Interviewer: The target is a DUF1579 domain-containing protein from an unclassified Sphingomonas.

Target sequence: MKPLLGRWEAEAVGPDGASTMQCTREFKPVLNGSYIQLSAVWVIGPNRQYEELALFGKGESGLIFHSYTSDGKRSNGVAASALDVDPHAIAFEADMPAGRARMVYWPAGDGAFFFAVESKTKKGWNRFMQHRYTPLPG

Starting nanobody: QVQLQESGGGLVQAGGSLRLSCAASGYTSLFLFVGWYRQAPGKEREFVAAILYNGNLEYADSVKGRFTISRDNAKNTVYLQMNSLKPEDTAVYYCAAALGDNPGAAYWGQGTQVTVSS

Structure prediction before any mutation:
């Protein structure tokens, strides 16, 4: 996860096709370096935001994560391979009610990374979203 | 809170049409996806159609060309127009959505029954 450390921003068009939202992600070591914390923020209006806090740490078979969101939802997942996306991809898999999901990070050039969320299908993976995150100073 | 409410199901003869609606509330600008899944008796729930975060439309091969997904942003409602219906389209149809990057915490509607008679 070392390439993801730091603060990052993306600007995305929302599902309505008209709304623009600012997204930020911060990955930092916490708890004496035992975990990597993700803080994610989605600004969806003047006084509205959606927040996620996640911890990534060692599990029995590699990295695992636990995620908590500002709407009171929780999820967890495990590190996975995404070589079909990029040789340098960092990926995680989690269960969802309708099957298996994958969250994938890979280099986008110029110090940026892509982030995508995908679902498992019979033929591979169906991508729901893709954002391009650029570094923030600090 | 996200809430999803389906409507528009019913009984229709083969070759007929139905339009399903999914009225959504809460965090709708954050939907990672919003779409339709269906489950026939004795079968696994399967993907039908979705509007993805960037506005792209996806369809299962079995419905491509017959079903159209669309959205009315003013009403926060997603539609599934189902044409040329076949008996094999008989199922409970579920609206589903997830927020941000948390697909493991998807929201589901209660489902609406679609029955296609021969």
């Amino acid at each position: 996860m070392k390439p993801l450390l730091g603060r990052w921003e993306a600007e995305a068009v929302g599902p309505d096709g008209a709304s623009t939202m600012q997204c930020t992600r911060e990955f930092k070591p916490v708890l004496n370096g035992s975990y990597i914390q993700l803080s994610a923020v989605w600004v969806i209006g003047p006084n509205r935001q959606y927040e996620e806090l996640a911890l990534f740490g060692k599990g029995e078979s590699g990295l695992i994560f636990h995620s908590y969101t500002s709407d009171g939802k929780r999820s967890n997942g495990v590190a996975a391979s995404a070589l079909d996306v990029d040789p340098h991809a960092i990926a995680f898999e989690a269960d969802m009610p309708a099957g298996r999901a994958r969250m994938v990070y890979w280099p986008a050039g110029d110090g940026a990374f892509f982030f995508a969320v995908e679902s498992k299908t019979k033929k591979g993976w169906n991508r729901f979203m893709q954002h391009r995150y650029t570094p923030l100073p600090g | 809170q996200v809430q999803l409410q389906e409507s528009g199901g019913g009984l229709v003869q083969a070759g007929g049409s139905l339009r399903l609606s999914c009225a959504a509330s809460g965090y709708t600008s954050l939907f990672l996806f919003v779409g339709w899944y269906r489950q026939a008796p004795g079968k696994e729930r399967e993907f039908v159609a979705a509007i993805l975060y960037n506005g792209n439309l996806e369809y299962a091969d079995s419905v491509k060309g017959r079903f159209t997904i669309s959205r009315d942003n003013a009403k926060n409602t997603v539609y599934l127009q189902m044409n040329s219906l076949k008996p094999e389209d008989t199922a409970v149809y579920y609206c589903a959505a997830a927020l941000g990057d948390n697909p493991g915490a998807a929201y589901w509607g209660q489902g609406t029954q679609v029955t296609v008679s021969s």

Designer: All structures and binding effects here are computed predictions, with nothing measured.

Interviewer: Numbering each chain sequentially, what happens with F to H at position 31 and G to N at position 104 of the nanobody?

Designer: The mutant is far inferior to the starting design by the score. F31 in CDR1 only grazes target P15, and G104 in CDR3 lies lightly against target S75, D95, M96 and P97. Afterwards there is no reliable pose. Asparagine may crowd a spot suited to glycine, but the two effects cannot be separated.

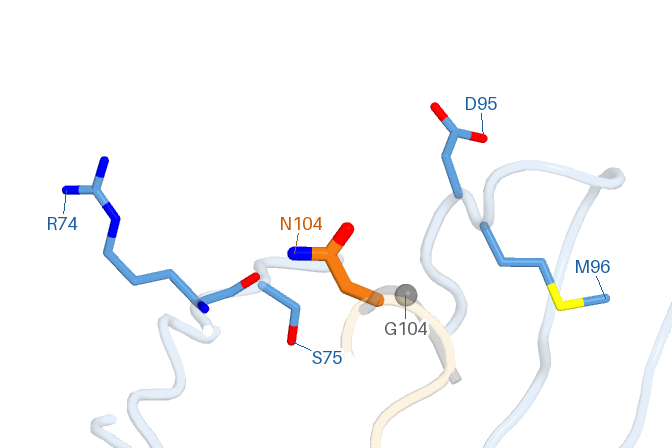
G to N at position 104 near target S75, D95 and M96, overlaid on the earlier pose, with the old side chain gray, the new one orange and target residues blue. Dashes in these pictures mark polar contacts in a single prediction; a bond that most other predictions lack is treated as absent in the text.

Interviewer: And G to W at position 100?

Designer: The modelled interaction gets weaker. This CDR3 glycine just brushes target W42 and M129, whereas the tryptophan mutant cannot be placed with confidence. A large ring could add hydrophobic contact, but there may be no room for it.

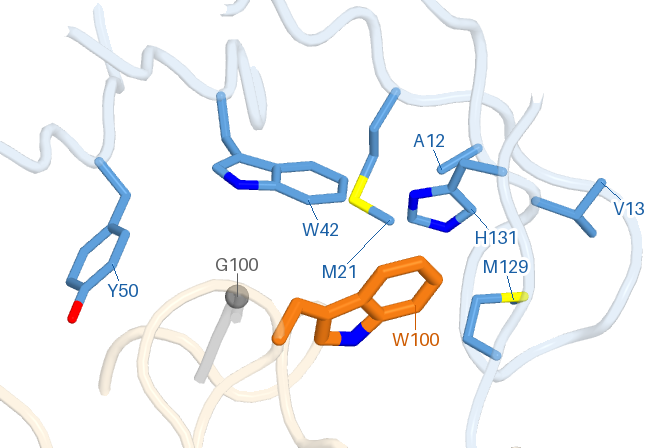
G to W at position 100, with target M21, W42, Y50 and M129.

Interviewer: What about F to R at position 31?

Designer: It is predicted to be very harmful, and the pose becomes uncertain. The slight contact between F31 and target P15 hardly explains that. Both mutants lacking this phenylalanine fare badly, so it may help shape CDR1.

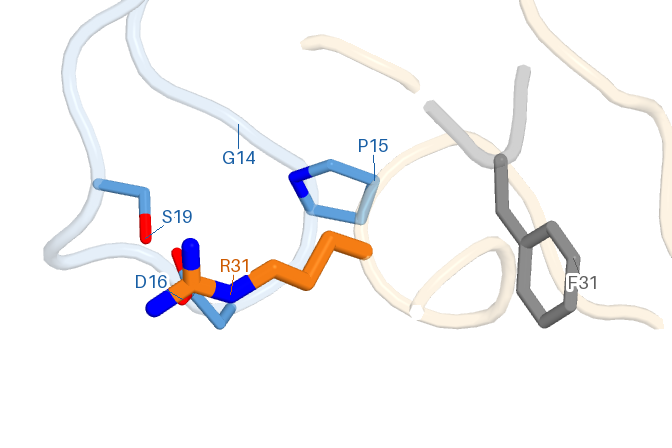
F to R at position 31, overlaid on the earlier pose near target G14, P15 and D16.

Interviewer: How about Y to M at position 27 with G to D at position 104?

Designer: The pair underperforms badly in silico. Y27 in CDR1 rests against target I44 and Y50, and no dependable pose remains to show the new contacts. Methionine lacks the flat ring, while aspartate at 104 could bring a negative charge near target D95. Either might be responsible.

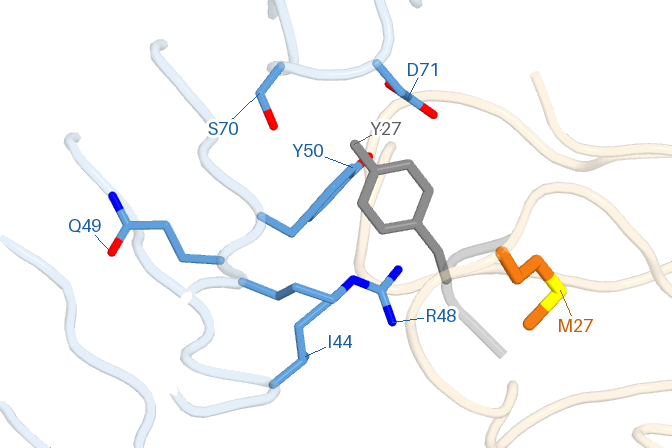
Y to M at position 27, overlaid on the earlier pose near target I44, Y50 and D71.

Interviewer: And Y to P at position 27 alone?

Designer: This is predicted to destabilize the complex greatly, again leaving no trustworthy pose. Proline offers little to cover target I44 and Y50, and it restricts the backbone. Both mutants here are consistent with a need for the aromatic ring.

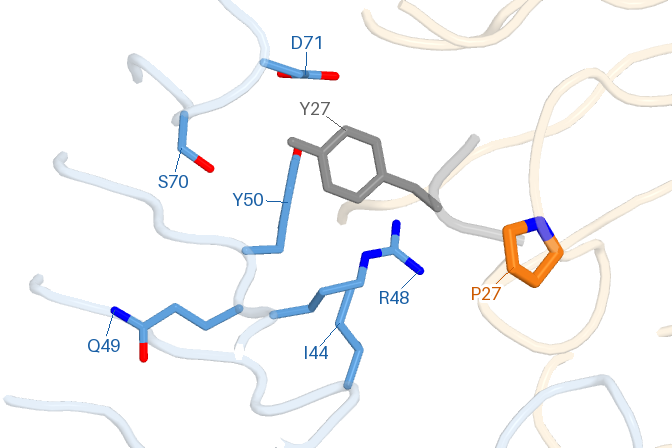
Y to P at position 27, overlaid on the earlier pose near target I44 and Y50.

Interviewer: What does L to V at position 30 do?

Designer: The modelled interaction gets much weaker. L30 in CDR1 nestles among target M21, W42, I44 and Y50, and with valine the binder's placement is unclear. Valine is also hydrophobic, but it is shorter and branches nearer the backbone, so it probably cannot fill that patch.

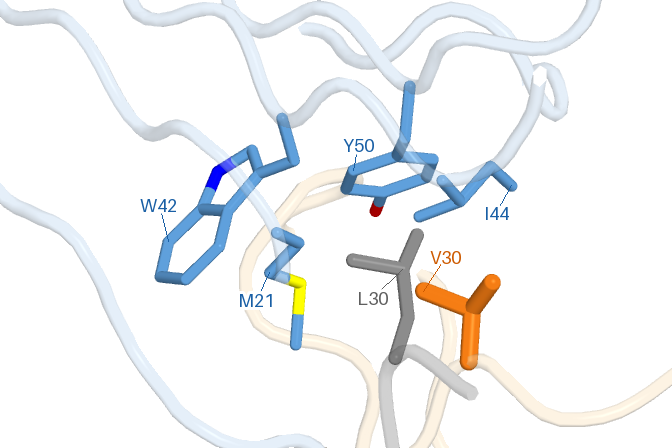
L to V at position 30, overlaid on the earlier pose with target M21, W42, I44 and Y50.

Interviewer: How does L to P at position 52 fare?

Designer: It outperforms the starting design in silico and becomes the current lead. Both residues at this CDR2 position lean on target F128. Binder N56 gains a backbone hydrogen bond to target N126, while binder Y53 loses contact with target M129. Proline may hold the loop in a shape that suits this strand.

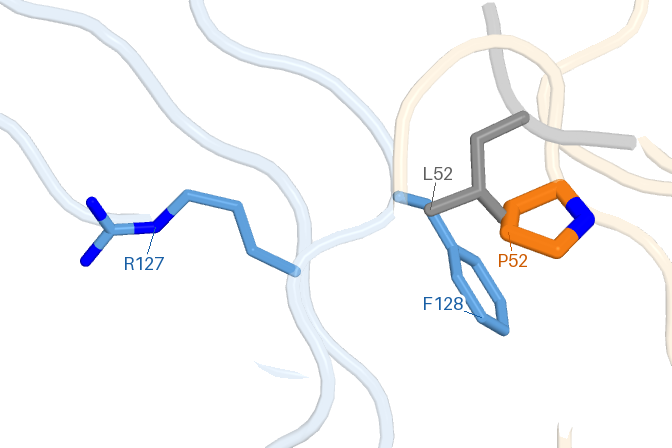
L to P at position 52, with target R127 and F128.

Interviewer: With that proline in place, what about L to R at position 30?

Designer: By the score, it is far inferior to the current lead. Arginine leaves leucine's hydrophobic patch to touch and hydrogen-bond with target S19. The pose shifts: binder L32 moves from target V117 to M21 and W42, and binder Y27 trades target Y50 for R48. Taken with valine, this suggests the patch needs both leucine's shape and its nonpolar character.

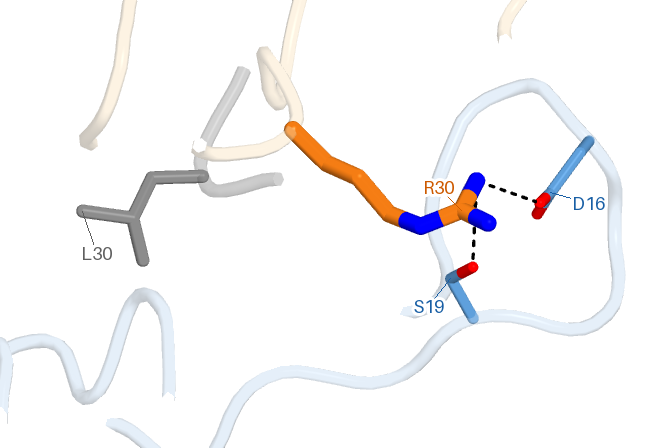
L to R at position 30 near target D16 and S19, with the old binder overlaid on the new pose.

Interviewer: And N to S at position 54?

Designer: That is predicted to be harmless but no real help, so the current lead keeps asparagine. Both small polar residues only skim target R127 and F128, suggesting this CDR2 side chain contributes little.

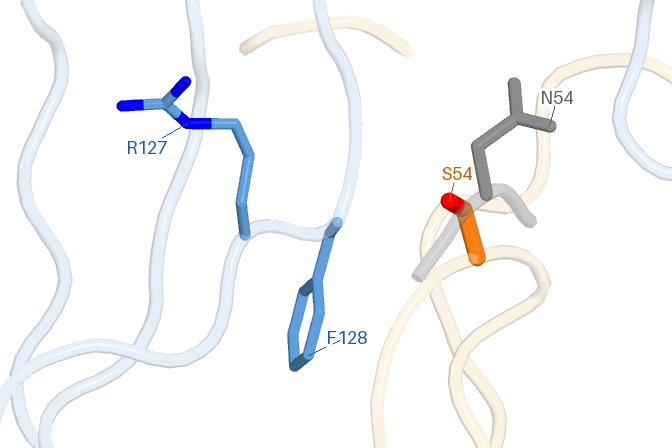
N to S at position 54, with target R127 and F128.

Interviewer: What comes of F to S at position 33?

Designer: The mutant underperforms in silico. F33 in CDR1 lies against target M96 and F128, while serine scarcely reaches F128. The binder shifts, with its L30 losing target W42 and I44 and its Y27 losing target Y50. The ring seems to brace the whole pose.

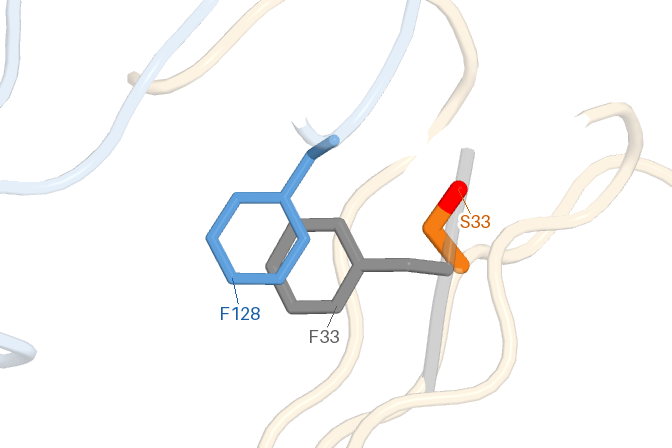
F to S at position 33 beside target F128, with the old binder overlaid on the new pose.

Interviewer: What about N to R at position 56 together with E to D at position 58?

Designer: The modelled interaction gets stronger, and both CDR2 replacements join the current lead. R56 keeps the backbone hydrogen bond to target N126, lies against that residue, and reaches target T121 with another hydrogen bond. D58 gives up glutamate's bond to N126 and touches T121 instead. Framework Y37 also bonds to the backbone of target A98. Arginine's reach may help, but neither replacement can take the credit alone.

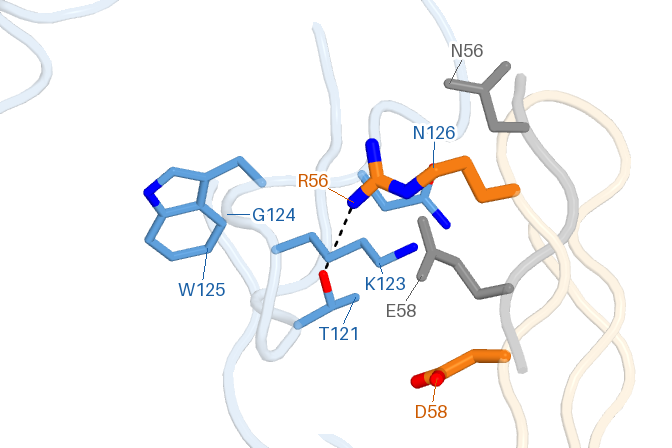
N to R at position 56 and E to D at position 58, with target T121 and N126.

Interviewer: And G to M at position 55?

Designer: It is predicted to be very harmful. Glycine lightly touches target N126 and R127, and methionine presses against R127. However, binder R56 loses its hydrogen bonds to target T121 and N126, and framework F47 loses target A98. Glycine probably permits a CDR2 turn that methionine distorts.

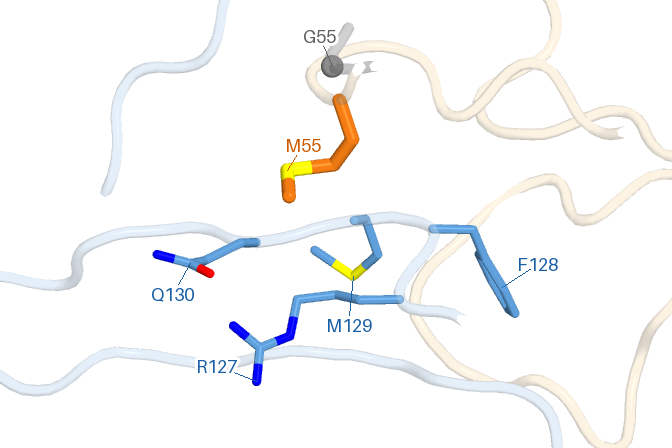
G to M at position 55 near target R127 and F128, with the old binder overlaid on the new pose.

Interviewer: How does P to V at position 52 compare?

Designer: It underperforms the current lead by a wide margin in silico. Valine still contacts target F128, and binder Y53 gains target F128 and M129, but the same R56 bonds and F47 contact disappear. Leucine, proline and valine all touch F128, so proline's advantage likely lies in loop shape.

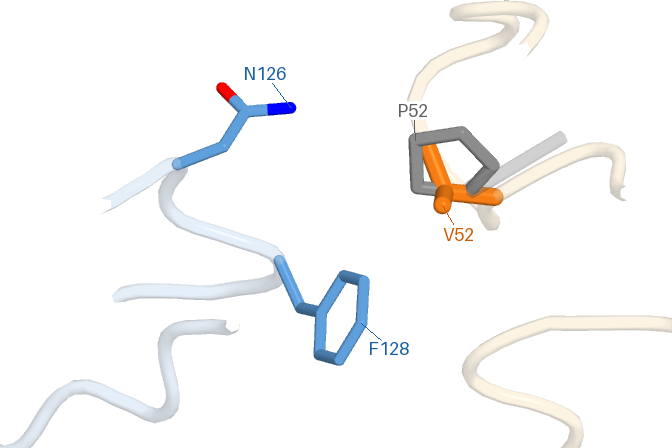
P to V at position 52, with target N126 and F128.

Interviewer: What happens with L to V at position 99?

Designer: This is predicted to stabilize the complex, and the valine is carried forward. Both CDR3 residues sit against target Y50, and binder Y27 now also touches target D71. The smaller side chain may let its neighbours settle closer, though so modest a contact change leaves the reason uncertain.

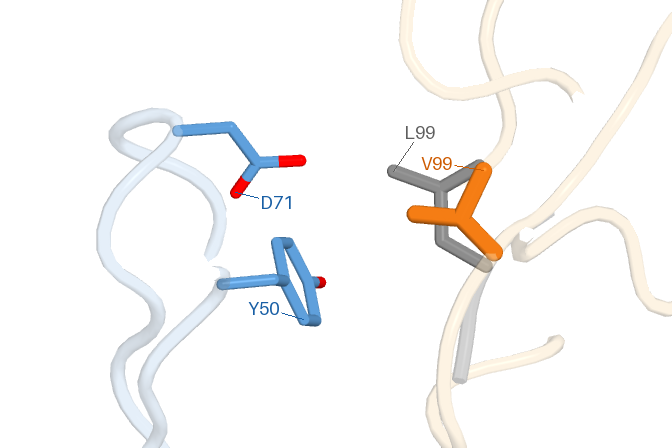
L to V at position 99, with target Y50 and D71.

Interviewer: And Y to R at position 53?

Designer: The mutant is superior by the score and becomes the current lead. Tyrosine rests on target P15, whereas arginine extends along G14, P15 and M129 and hydrogen-bonds to the backbone of V13. Binder N54 gains a backbone-to-backbone bond with target F128, and binder F33 reaches target P97, although R56 loses its bond to target T121. Arginine's long stem and hydrogen-donating tip appear to suit this stretch of CDR2's footprint.

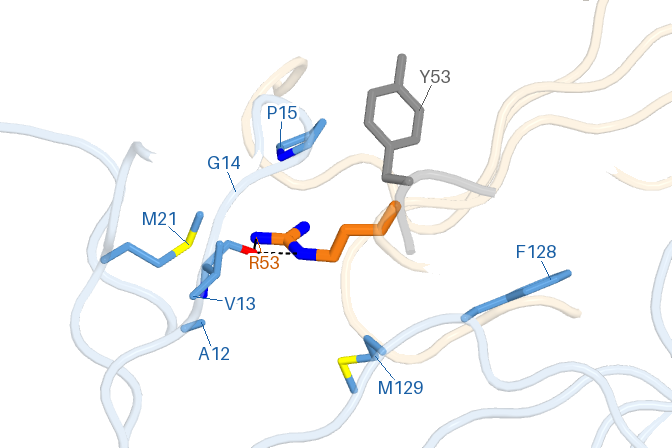
Y to R at position 53, with target V13, G14, P15 and M129.

Interviewer: What about G to D at position 100?

Designer: The modelled interaction gets far weaker. Glycine only brushes target W42 and Y50, while aspartate contacts and hydrogen-bonds to W42. Yet binder R53 loses its bond to target V13, and binder Q1 loses target D71. Burying a charge may be costly, and since tryptophan also underperforms, space here is probably tight.

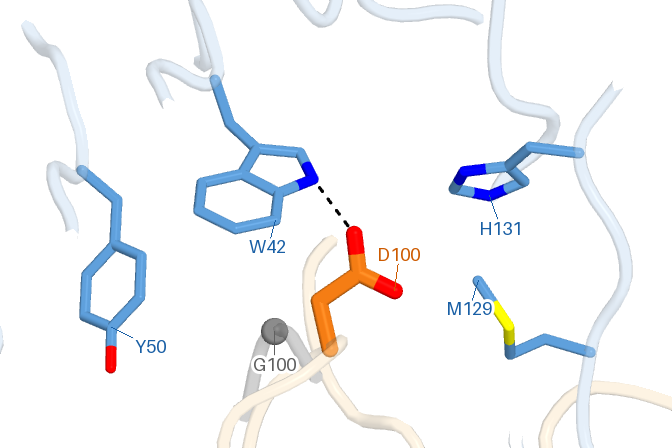
G to D at position 100, with target W42, Y50 and M129.

Interviewer: Which design comes out best overall?

Designer: The one combining L to P at position 52, Y to R at position 53, N to R at position 56, E to D at position 58 and L to V at position 99. It is far superior to the start by the score, with a confidently predicted interface.

Its sequence is: QVQLQESGGGLVQAGGSLRLSCAASGYTSLFLFVGWYRQAPGKEREFVAAIPRNGRLDYADSVKGRFTISRDNAKNTVYLQMNSLKPEDTAVYYCAAAVGDNPGAAYWGQGTQVTVSS

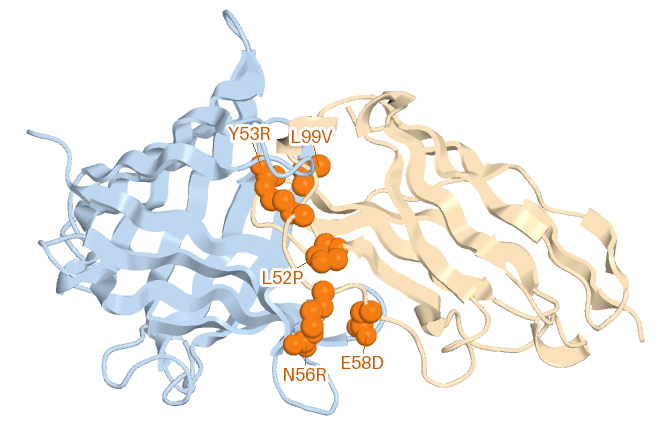
The whole final complex, with the target pale blue, the binder pale orange and the changed side chains as orange spheres.

Interviewer: So what does this target want from a binder?

Designer: The predictions favor hydrophobic CDR1 side chains: an aromatic ring at 27 against target I44 and Y50, leucine at 30 among target M21, W42, I44 and Y50, and phenylalanine at 33 against target M96 and F128. Binder F31 is worth keeping despite its slight contact.

In CDR2 they favor proline at 52, arginine at 53 reaching the target backbone, glycine at 55, and R56 paired with D58, while 54 accepts asparagine or serine. In CDR3 they favor valine at 99 and glycine at 100, and probably at 104, which is never changed alone. Binder D101 forms a salt bridge with target R25 and binder Y107 hydrogen-bonds to target D71, though neither is varied.

The changes to avoid are shrinking or charging the CDR1 hydrophobic residues, adding side chains at those glycines, and gaining one local contact at the expense of neighbouring hydrogen bonds.